# Side-chain replacements in a minibinder against biotin carboxylase

The target is biotin carboxylase from Gammaproteobacteria.

Target sequence: MFDKLLIANRGAIACRILRTLRTLDVKGVAVYSEADIASLHIQQADEAYSLGDGPAAQTYLVVDKILDAARESGAKAIHPGYGFLSENAAFAEACEAAGIAFVGPTPEQLRVFGLKHTARALARQHGVPLLEGTELLENLDAALAAGERVAIR

Starting binder sequence: SPEEYYEVIKRFKDDPEMLRLLLEDKGDEYYEKMEKAREELKDDEEFKKVYKIFLKAYEEKKR

Here is the predicted structure of the unmutated complex.
């Protein structure tokens, strides 16, 4: 188990992860935008690093800022929480390249999940019955063809 | 797919603490998929071992 983990998120999910880290005797590193400076997750963390000003797109969603905070803190793992970068294959890949454990699926698994989510949305939009996991991936071409046959414009 | 969720769980089979962290956000989603995978892999010895490890971590997180 790593001795320090960075939480690439905020709010209630970050607080829940921090509580779990305490039960595991793992130090928690918080990140925050300046707008969130008074947030509880910062107070509950062992260390906290600013991501600067701006909305999530300029702070929590900036891969390089998250990785810089992990390097500065010495965190050897990152938990992305939900939303934000949690389903971002490029972010998971960047973590692996930096030698940081990503708590979640591999980059390849995330790419597959993303393809299935898009195919499922197209299938639902065009009335195609939803399929389970692996079958959905195998039917990706069929789902895209169904979308093309239905003129959406 | 259930199989893809099982492969994620299998990666963490020897690290129950990481498994607890993984399940912190999406535990119920993993549980649903693992139950479907069990229907197909009930006789697979590796799956049975991994499933026991998963269920223990899931039950601890749930309660």
């Amino acid at each position: 188990m790593f001795d320090k983990l960075l939480i690439a998120n905020r709010g209630a999910i970050a607080c829940r992860i921090l509580r779990t880290l305490r039960t595991l005797d793992v130090k928690g590193v918080a990140v925050y935008s300046e707008a969130d400076i008074a947030s509880l997750h910062i107070q509950q963390a062992d260390e906290a690093y600013s991501l600067g000003d701006g909305p999530a797109a300029q702070t929590y969603l900036v891969v390089d800022k998250i990785l810089d905070a992990a390097r500065e803190s010495g965190a050897k793992a990152i938990h992305p929480g939900y939303g934000f970068l949690s389903e971002n294959a490029a972010f998971a890949e960047a973590c692996e390249a930096a030698g940081i454990a990503f708590v979640g699926p591999t980059p390849e698994q995330l790419r597959v999940f993303g393809l299935k989510h898009t195919a499922r949305a197209l299938a639902r939009q065009h009335g195609v019955p939803l399929l389970e996991g692996t079958e959905l991936l195998e039917n990706l071409d069929a789902a895209l063809a169904a979308g093309e046959r239905v003129a959406i414009r | 797919s259930p199989e893809e969720y099982y492969e994620v769980i299998k990666r963490f089979k020897d690290d129950p603490e990481m498994l607890r962290l993984l399940l912190e956000d999406k535990g119920d989603e993993y549980y649903e998929k693992m139950e479907k995978a069990r229907e197909e892999l009930k006789d697979d010895e590796e799956f049975k071992k991994v499933y026991k490890i998963f269920l223990k971590a899931y039950e601890e997180k749930k309660r």

Every structure and outcome below is a prediction, with no measurement of affinity behind it.

1. The first candidate carries p.Glu3Arg/p.Asp25Thr, in the binder's first and second helices. The starting design cannot be placed reliably, so neither original residue has known partners. Predicted affinity rises, and this candidate becomes the parent sequence. Thr25 rests against target Ile13, His79 and Gly81, while Arg3 finds no lasting partner. Threonine probably suits this partly nonpolar site better than a carboxylate, although its effect is not isolated.

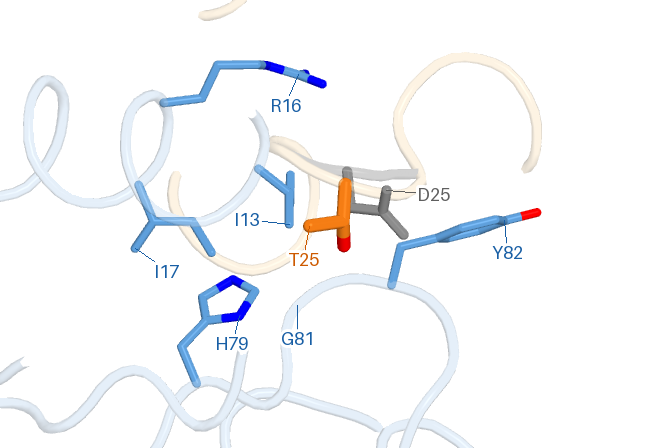
The p.Asp25Thr site near target Ile13, His79 and Gly81, with the old side chain gray, the new one orange and target residues blue. In every panel, a dashed line is a polar contact in that particular model; some don't hold up in repeat predictions, and the text doesn't count them.

2. In the second helix, p.Glu17Ile/p.Met18Gln alters a glutamate touching target Met1 and Leu24 and a methionine touching target Phe2 and Val103. Predicted affinity is essentially unchanged, and the parent sequence stays. Ile17 adds target Phe2, but Gln18 loses Val103 and binder Leu22 leaves target Gly104. Gains and losses may cancel.

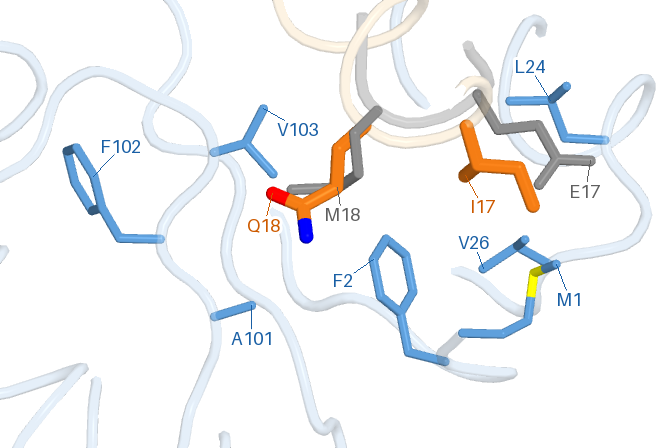
The p.Glu17Ile/p.Met18Gln sites with target Met1, Phe2, Leu24 and Val103.

3. Next comes p.Val8Ile/p.Leu21Thr. Binder Val8 meets target Pro105 and Phe113; binder Leu21 lies among target Phe2, Thr20, Leu21, Leu24 and His79, with a backbone hydrogen bond to His79. The candidate comes out far behind in the prediction and is dropped. No reliable binding arrangement emerges. A short, polar threonine may underfill the hydrophobic pocket, but Ile8 could also contribute.

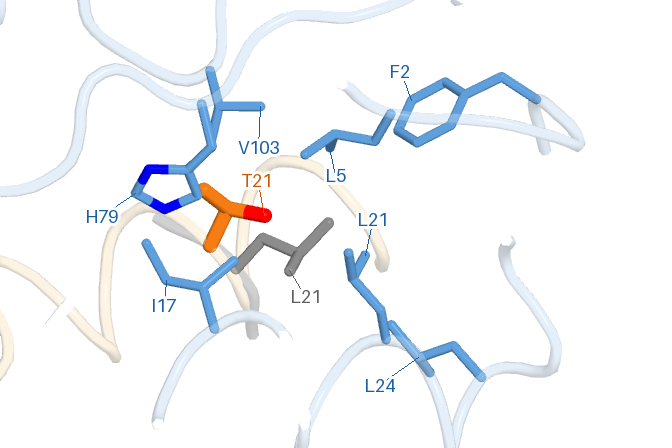
The p.Leu21Thr site, superposed on the parent sequence's pose, with target Phe2, Leu21, Leu24 and His79.

4. The replacement p.Arg11Trp concerns a first-helix arginine that touches target Thr106 and hydrogen-bonds to target Gln109 and the Gly104 backbone. Predicted affinity falls sharply, so arginine stays. The binder can no longer be positioned with confidence, plausibly because a bulky, rigid indole fits this polar site poorly.

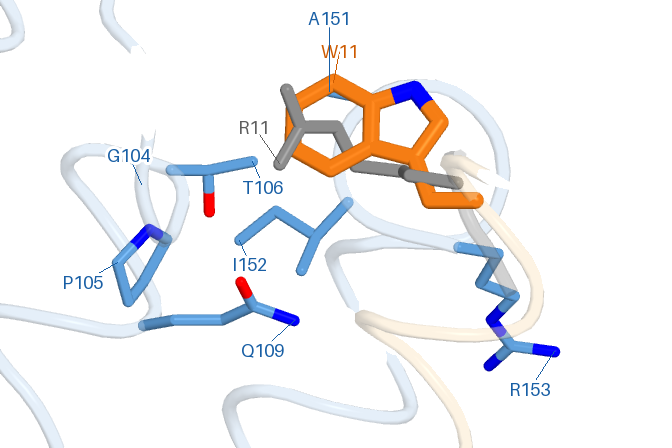
The p.Arg11Trp site beside target Gly104, Thr106 and Gln109.

5. With p.Phe12Tyr/p.Lys26Ala, the binder exchanges a ring that grazes target Gly104 and a lysine that lies against target Tyr82 and forms a salt bridge with Glu87. The pair is predicted to destabilize the complex and is discarded. Tyr12 hydrogen-bonds to the Gly104 backbone, but Ala26 has no persistent contact and binder Glu4 leaves target Phe113. Losing the lysine's interactions may outweigh the new bond.

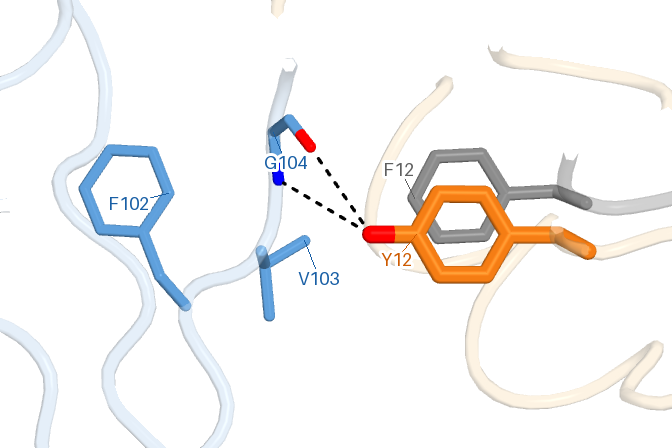
The p.Phe12Tyr site near target Phe102, Val103 and Gly104.

6. Both replacements in p.Tyr5Phe/p.Glu7Asp lie in the first helix, where Tyr5 touches target Phe113 and Glu7 brushes target Gln109. The candidate draws level in the prediction and is not adopted. Phe5 lacks a stable partner, and Asp7 still only brushes Gln109, suggesting that both positions are peripheral.

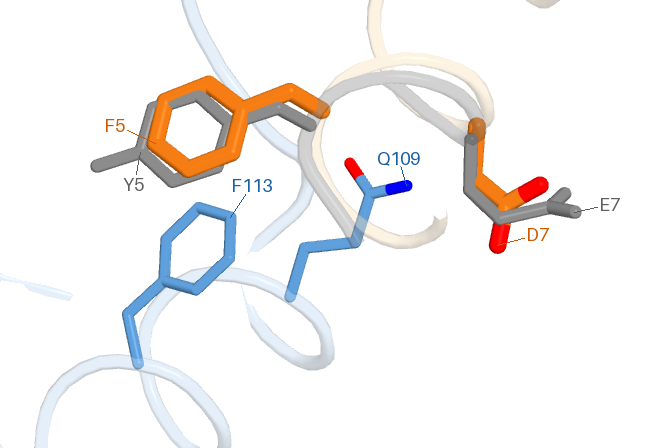
The p.Tyr5Phe/p.Glu7Asp sites with target Gln109 and Phe113.

7. At the binder's amino terminus, p.Ser1Met changes a serine in marginal contact with target Lys116. The replacement is predicted to stabilize the complex and enters the parent sequence. Met1 reaches target Phe113, Lys116 and Leu137. Its long, flexible side chain probably covers nonpolar surface that serine leaves exposed.

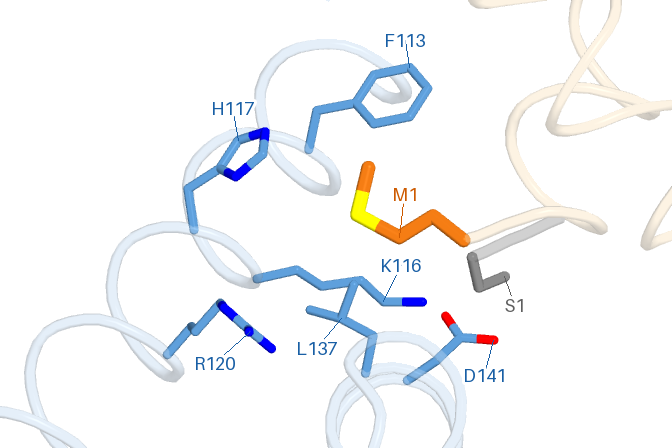
The p.Ser1Met site with target Phe113, Lys116 and Leu137.

8. The pair p.Glu4Arg/p.Lys26Trp acts on two charged residues. Binder Glu4 touches target Phe113 and forms a salt bridge with Lys116, though it sits near the like-charged Asp141; binder Lys26 meets target Tyr82 and Glu87. Predicted affinity falls steeply, and neither is kept. Arg4 pairs with target Glu108 and bonds to Gln109, while Trp26 lies against target Glu87 and Pro105. Binder Val8, Arg11 and Glu24 all lose contacts, suggesting that the binder shifts once its original salt bridges go.

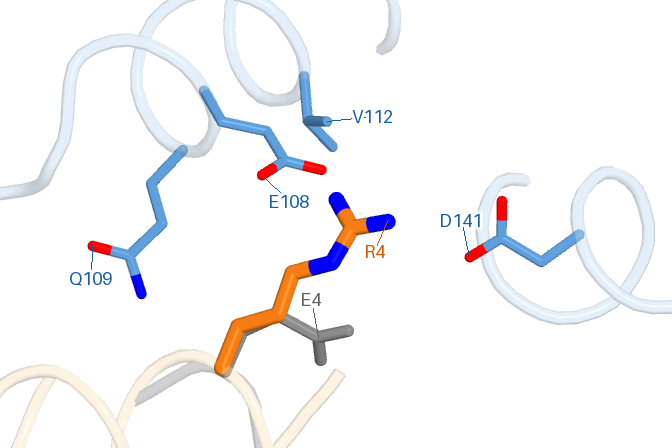
The p.Glu4Arg site, with the earlier binder superposed on the new pose, near target Glu108, Gln109 and Val112.

9. In p.Arg11Asn, an amide takes the place of the arginine contacting target Gly104, Thr106 and Gln109. This candidate comes out ahead in the prediction and becomes the parent sequence. Asn11 retains only the hydrogen bond to Gln109, so added contacts do not explain the gain. A compact polar side chain may cost less to immobilize.

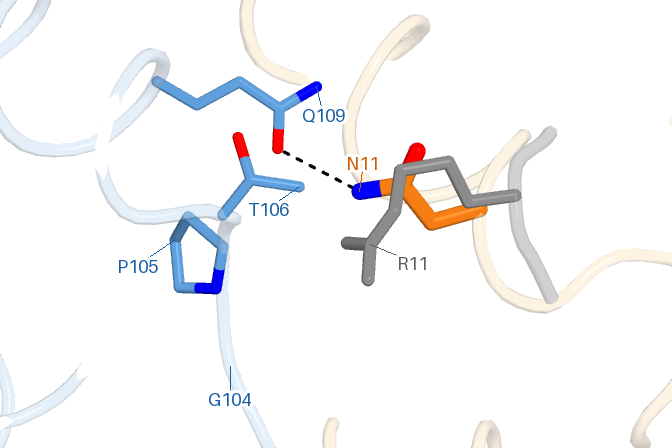
The p.Arg11Asn site with target Gly104, Thr106 and Gln109.

10. The second-helix replacement p.Leu22Gln changes a leucine resting on target Gly104. It is predicted to destabilize the complex severely, and leucine remains. Gln22 keeps the contact and even adds a hydrogen bond to the Gly104 backbone. That bond may not repay the cost of stripping water from the amide, or leucine may support the binder's own fold.

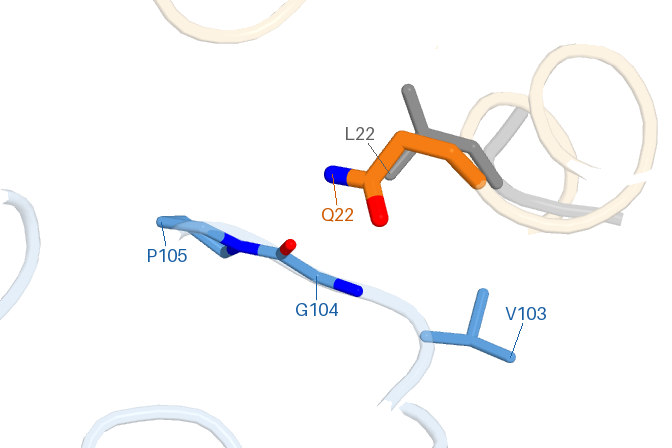
The p.Leu22Gln site beside target Val103, Gly104 and Pro105.

11. Two more charges change in p.Glu17Lys/p.Lys61Tyr. Binder Glu17 touches target Met1 and Leu24, and Lys61, in the third helix, lies near the like-charged target Arg16. Predicted affinity rises, and both join the parent sequence. Lys17 lies along target Leu24 and Val26 and hydrogen-bonds to the Leu24 backbone. Tyr61 only skims Arg16, and binder Thr25 gains a backbone hydrogen bond with target Tyr82. The new bonds, relief of repulsion, or both may be responsible.

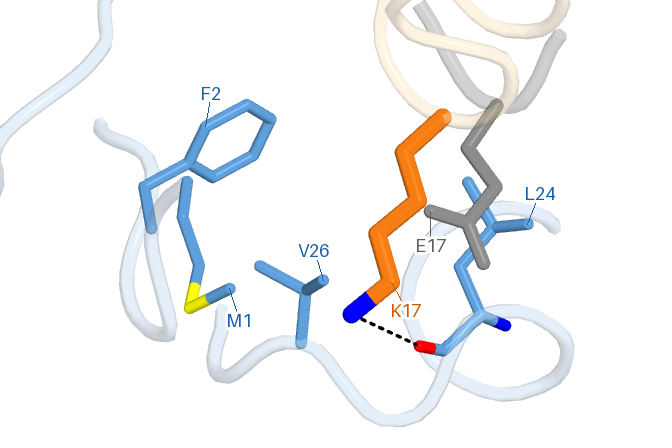
The p.Glu17Lys site with target Met1, Leu24 and Val26.

12. In the first helix, p.Glu7Ser/p.Val8Met alters the glutamate grazing target Gln109 and the valine touching target Pro105 and Phe113. The candidate comes out behind in the prediction and is set aside. Ser7 remains marginal, while Met8 keeps Pro105 but loses Phe113. Compact valine probably fits this spot better, though the replacements are not separated.

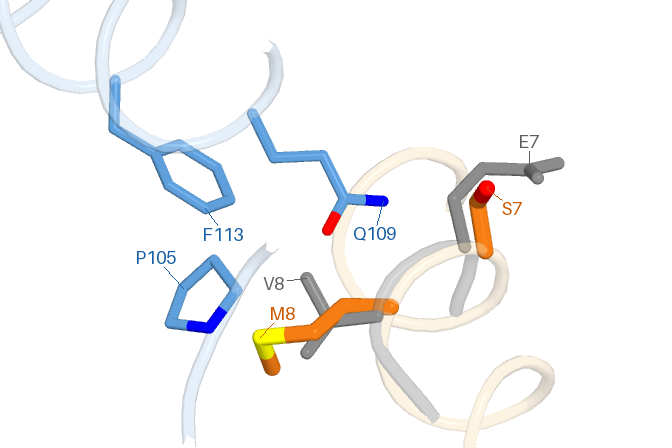
The p.Glu7Ser/p.Val8Met sites with target Pro105, Gln109 and Phe113.

13. The candidate p.Phe12Leu/p.Leu21Ile changes the ring against target Gly104 and the leucine among target Phe2, Leu21, Leu24 and His79. Predicted affinity falls a long way, and the parent sequence stands. Ile21 preserves those contacts and adds target Leu5, and binder Thr25 gains target His79. However, Leu12 disengages, binder Asn11 loses its bond to target Gln109, and binder Lys17 no longer lies against target Leu24. Either the smaller residue at 12 or the altered branching at 21 could unseat the binder.

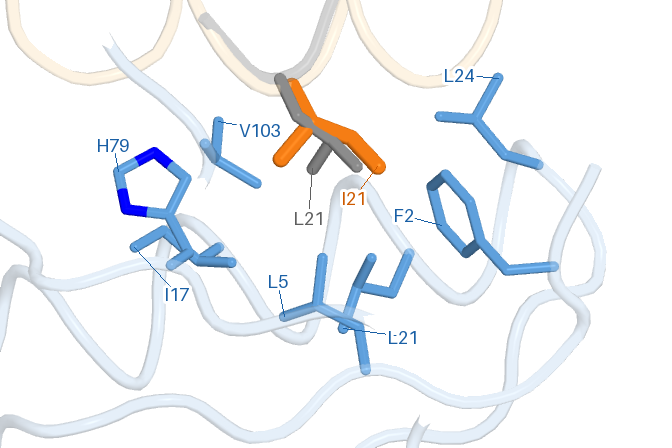
The p.Leu21Ile site among target Phe2, Leu5, Leu21, Leu24 and His79.

14. On its own, p.Phe12Ala removes the ring that rests on target Gly104. The prediction puts this candidate behind, so phenylalanine stays. Ala12 makes no lasting contact, binder Asn11 and Lys17 lose their hydrogen bonds to the target, and binder Met18 leaves target Phe2. A larger side chain here may help position both helices.

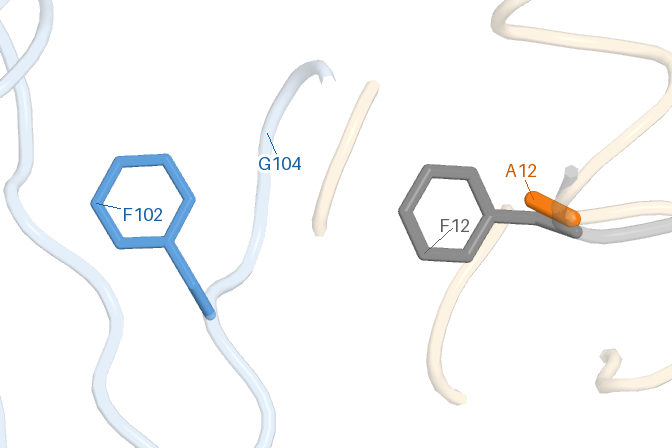
The p.Phe12Ala site near target Phe102 and Gly104.

15. The pair p.Leu21Glu/p.Glu24Lys changes the binder's pocket leucine and a glutamate that touches target Ile17, hydrogen-bonds to Thr20, and forms a salt bridge and backbone hydrogen bond with Arg16. It is predicted to destabilize the complex greatly and is rejected. No dependable placement remains. Burying a carboxylate among hydrophobic residues and setting lysine against arginine are both plausible causes.

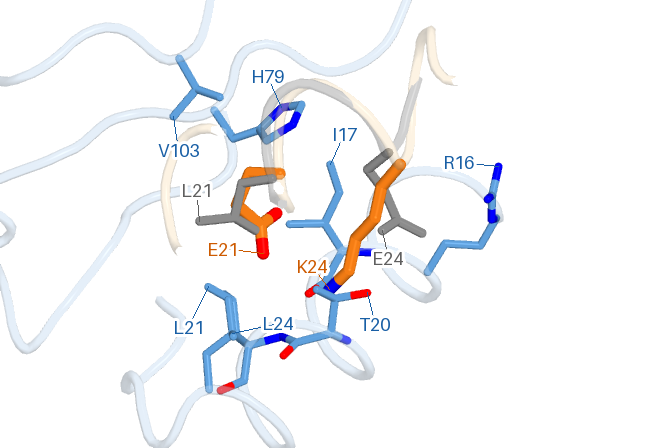
The p.Leu21Glu/p.Glu24Lys sites, superposed on the parent sequence's pose, with target Arg16, Thr20, Leu21 and His79.

16. With p.Lys17Phe, a ring replaces the lysine that touches target Leu24 and Val26 and bonds to the Leu24 backbone. The candidate comes out far behind in the prediction and goes no further. Phe17 contacts target Phe2, Leu24 and Val26, but the hydrogen bond disappears, as does that between binder Thr25 and target Tyr82. Since isoleucine was tolerated in candidate 2, the ring's bulk may matter along with the lost bonds.

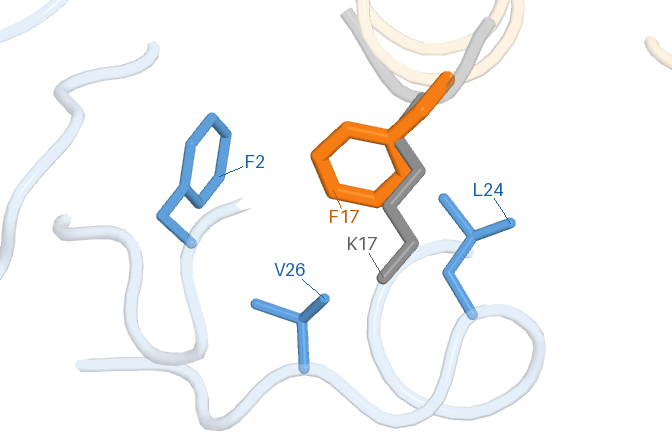
The p.Lys17Phe site with target Phe2, Leu24 and Val26.

17. The combination p.Glu4Leu/p.Phe12Gln changes the glutamate engaging target Phe113 and Lys116 and the ring on target Gly104. Predicted affinity holds steady, and the parent sequence is retained. Leu4 meets target Gln109, Val112 and Phe113 and makes a backbone hydrogen bond with Asp141. Gln12 only grazes Gly104, and binder Val8 loses target Phe113. Nonpolar packing may compensate for the missing salt bridge.

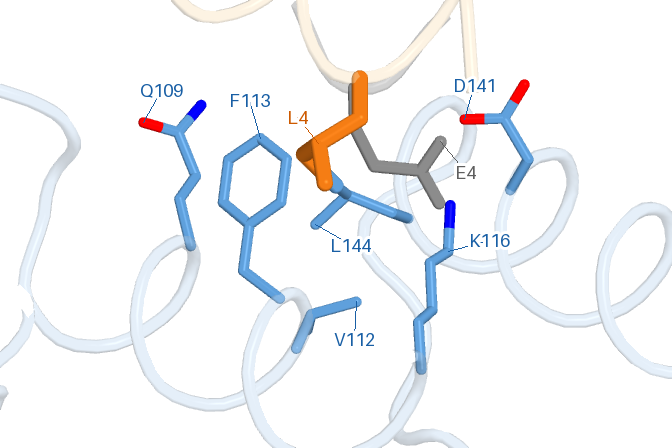
The p.Glu4Leu site with target Gln109, Val112, Phe113 and Asp141.

18. In p.Glu4Gln/p.Asn11Leu, the affected residues are the glutamate paired with target Lys116 and the asparagine bonded to target Gln109. Predicted affinity falls, and neither is carried forward. Gln4 still touches target Phe113 and Lys116, but its salt bridge becomes a hydrogen bond. Leu11 meets target Thr106 instead of Gln109, and binder Val8 leaves Phe113. Weaker polar pairing at either site could explain the decline.

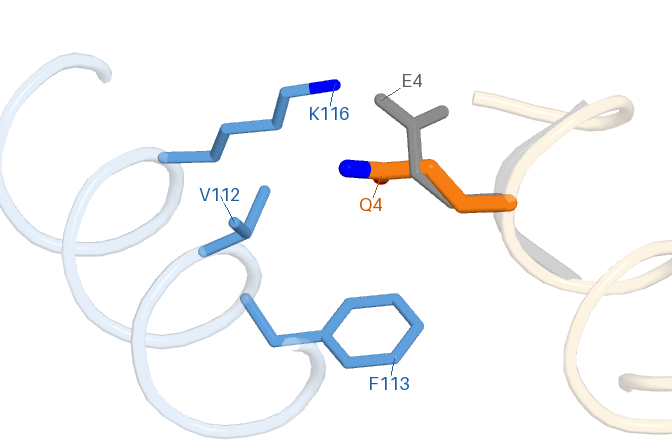
The p.Glu4Gln site with target Val112, Phe113 and Lys116.

19. The replacement p.Glu4Asp shortens the acid that engages target Phe113 and Lys116. The prediction shows little difference, so glutamate stays. Asp4 keeps its Phe113 contact and the salt bridge, although binder Met1 and Tyr5 lose Phe113. The charge pair apparently tolerates either length.

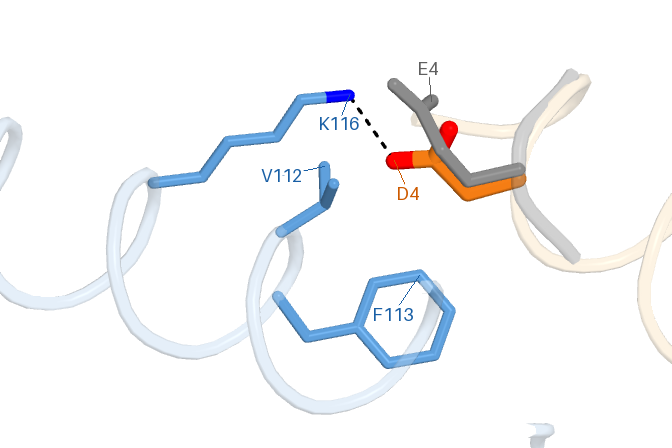
The p.Glu4Asp site beside target Val112, Phe113 and Lys116.

The best design is candidate 11, which carries p.Ser1Met/p.Glu3Arg/p.Arg11Asn/p.Glu17Lys/p.Asp25Thr/p.Lys61Tyr. It comes out far ahead of the start in the prediction, and its interface is modelled with confidence.

Final binder sequence: MPREYYEVIKNFKDDPKMLRLLLETKGDEYYEKMEKAREELKDDEEFKKVYKIFLKAYEEYKR

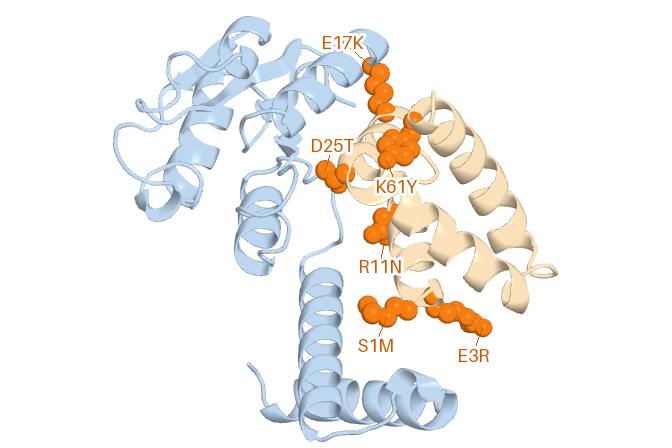
The final complex, with the target pale blue, the binder pale orange and side chains differing from the start as orange spheres.

On the binder's second helix, the predictions favor Leu21 in the pocket formed by target Phe2, Leu21, Leu24 and His79, and Leu22 against target Gly104. Around them, they favor an acid at 24 for target Arg16, threonine at 25 beside target Ile13, Gly81 and Tyr82, and lysines at 17 and 26 for the target's Leu24 backbone and Glu87. Support for positions 21, 24, 25 and 26 comes only from paired replacements.

Along the first helix and amino terminus, the predictions favor nonpolar Met1 and compact Val8 against target Phe113, and a small polar residue at 11 for target Gln109. Position 4 accepts either acid opposite target Lys116. Phenylalanine at 12 is preferred to alanine, although glutamine is tolerated there alongside leucine at 4.

The predictions argue against bulky aromatics at binder positions 11 and 17, a polar amide at 22, and combinations that disturb the Leu21 pocket or remove the salt bridge at 24 or 26. An extra contact or hydrogen bond does not by itself raise predicted affinity.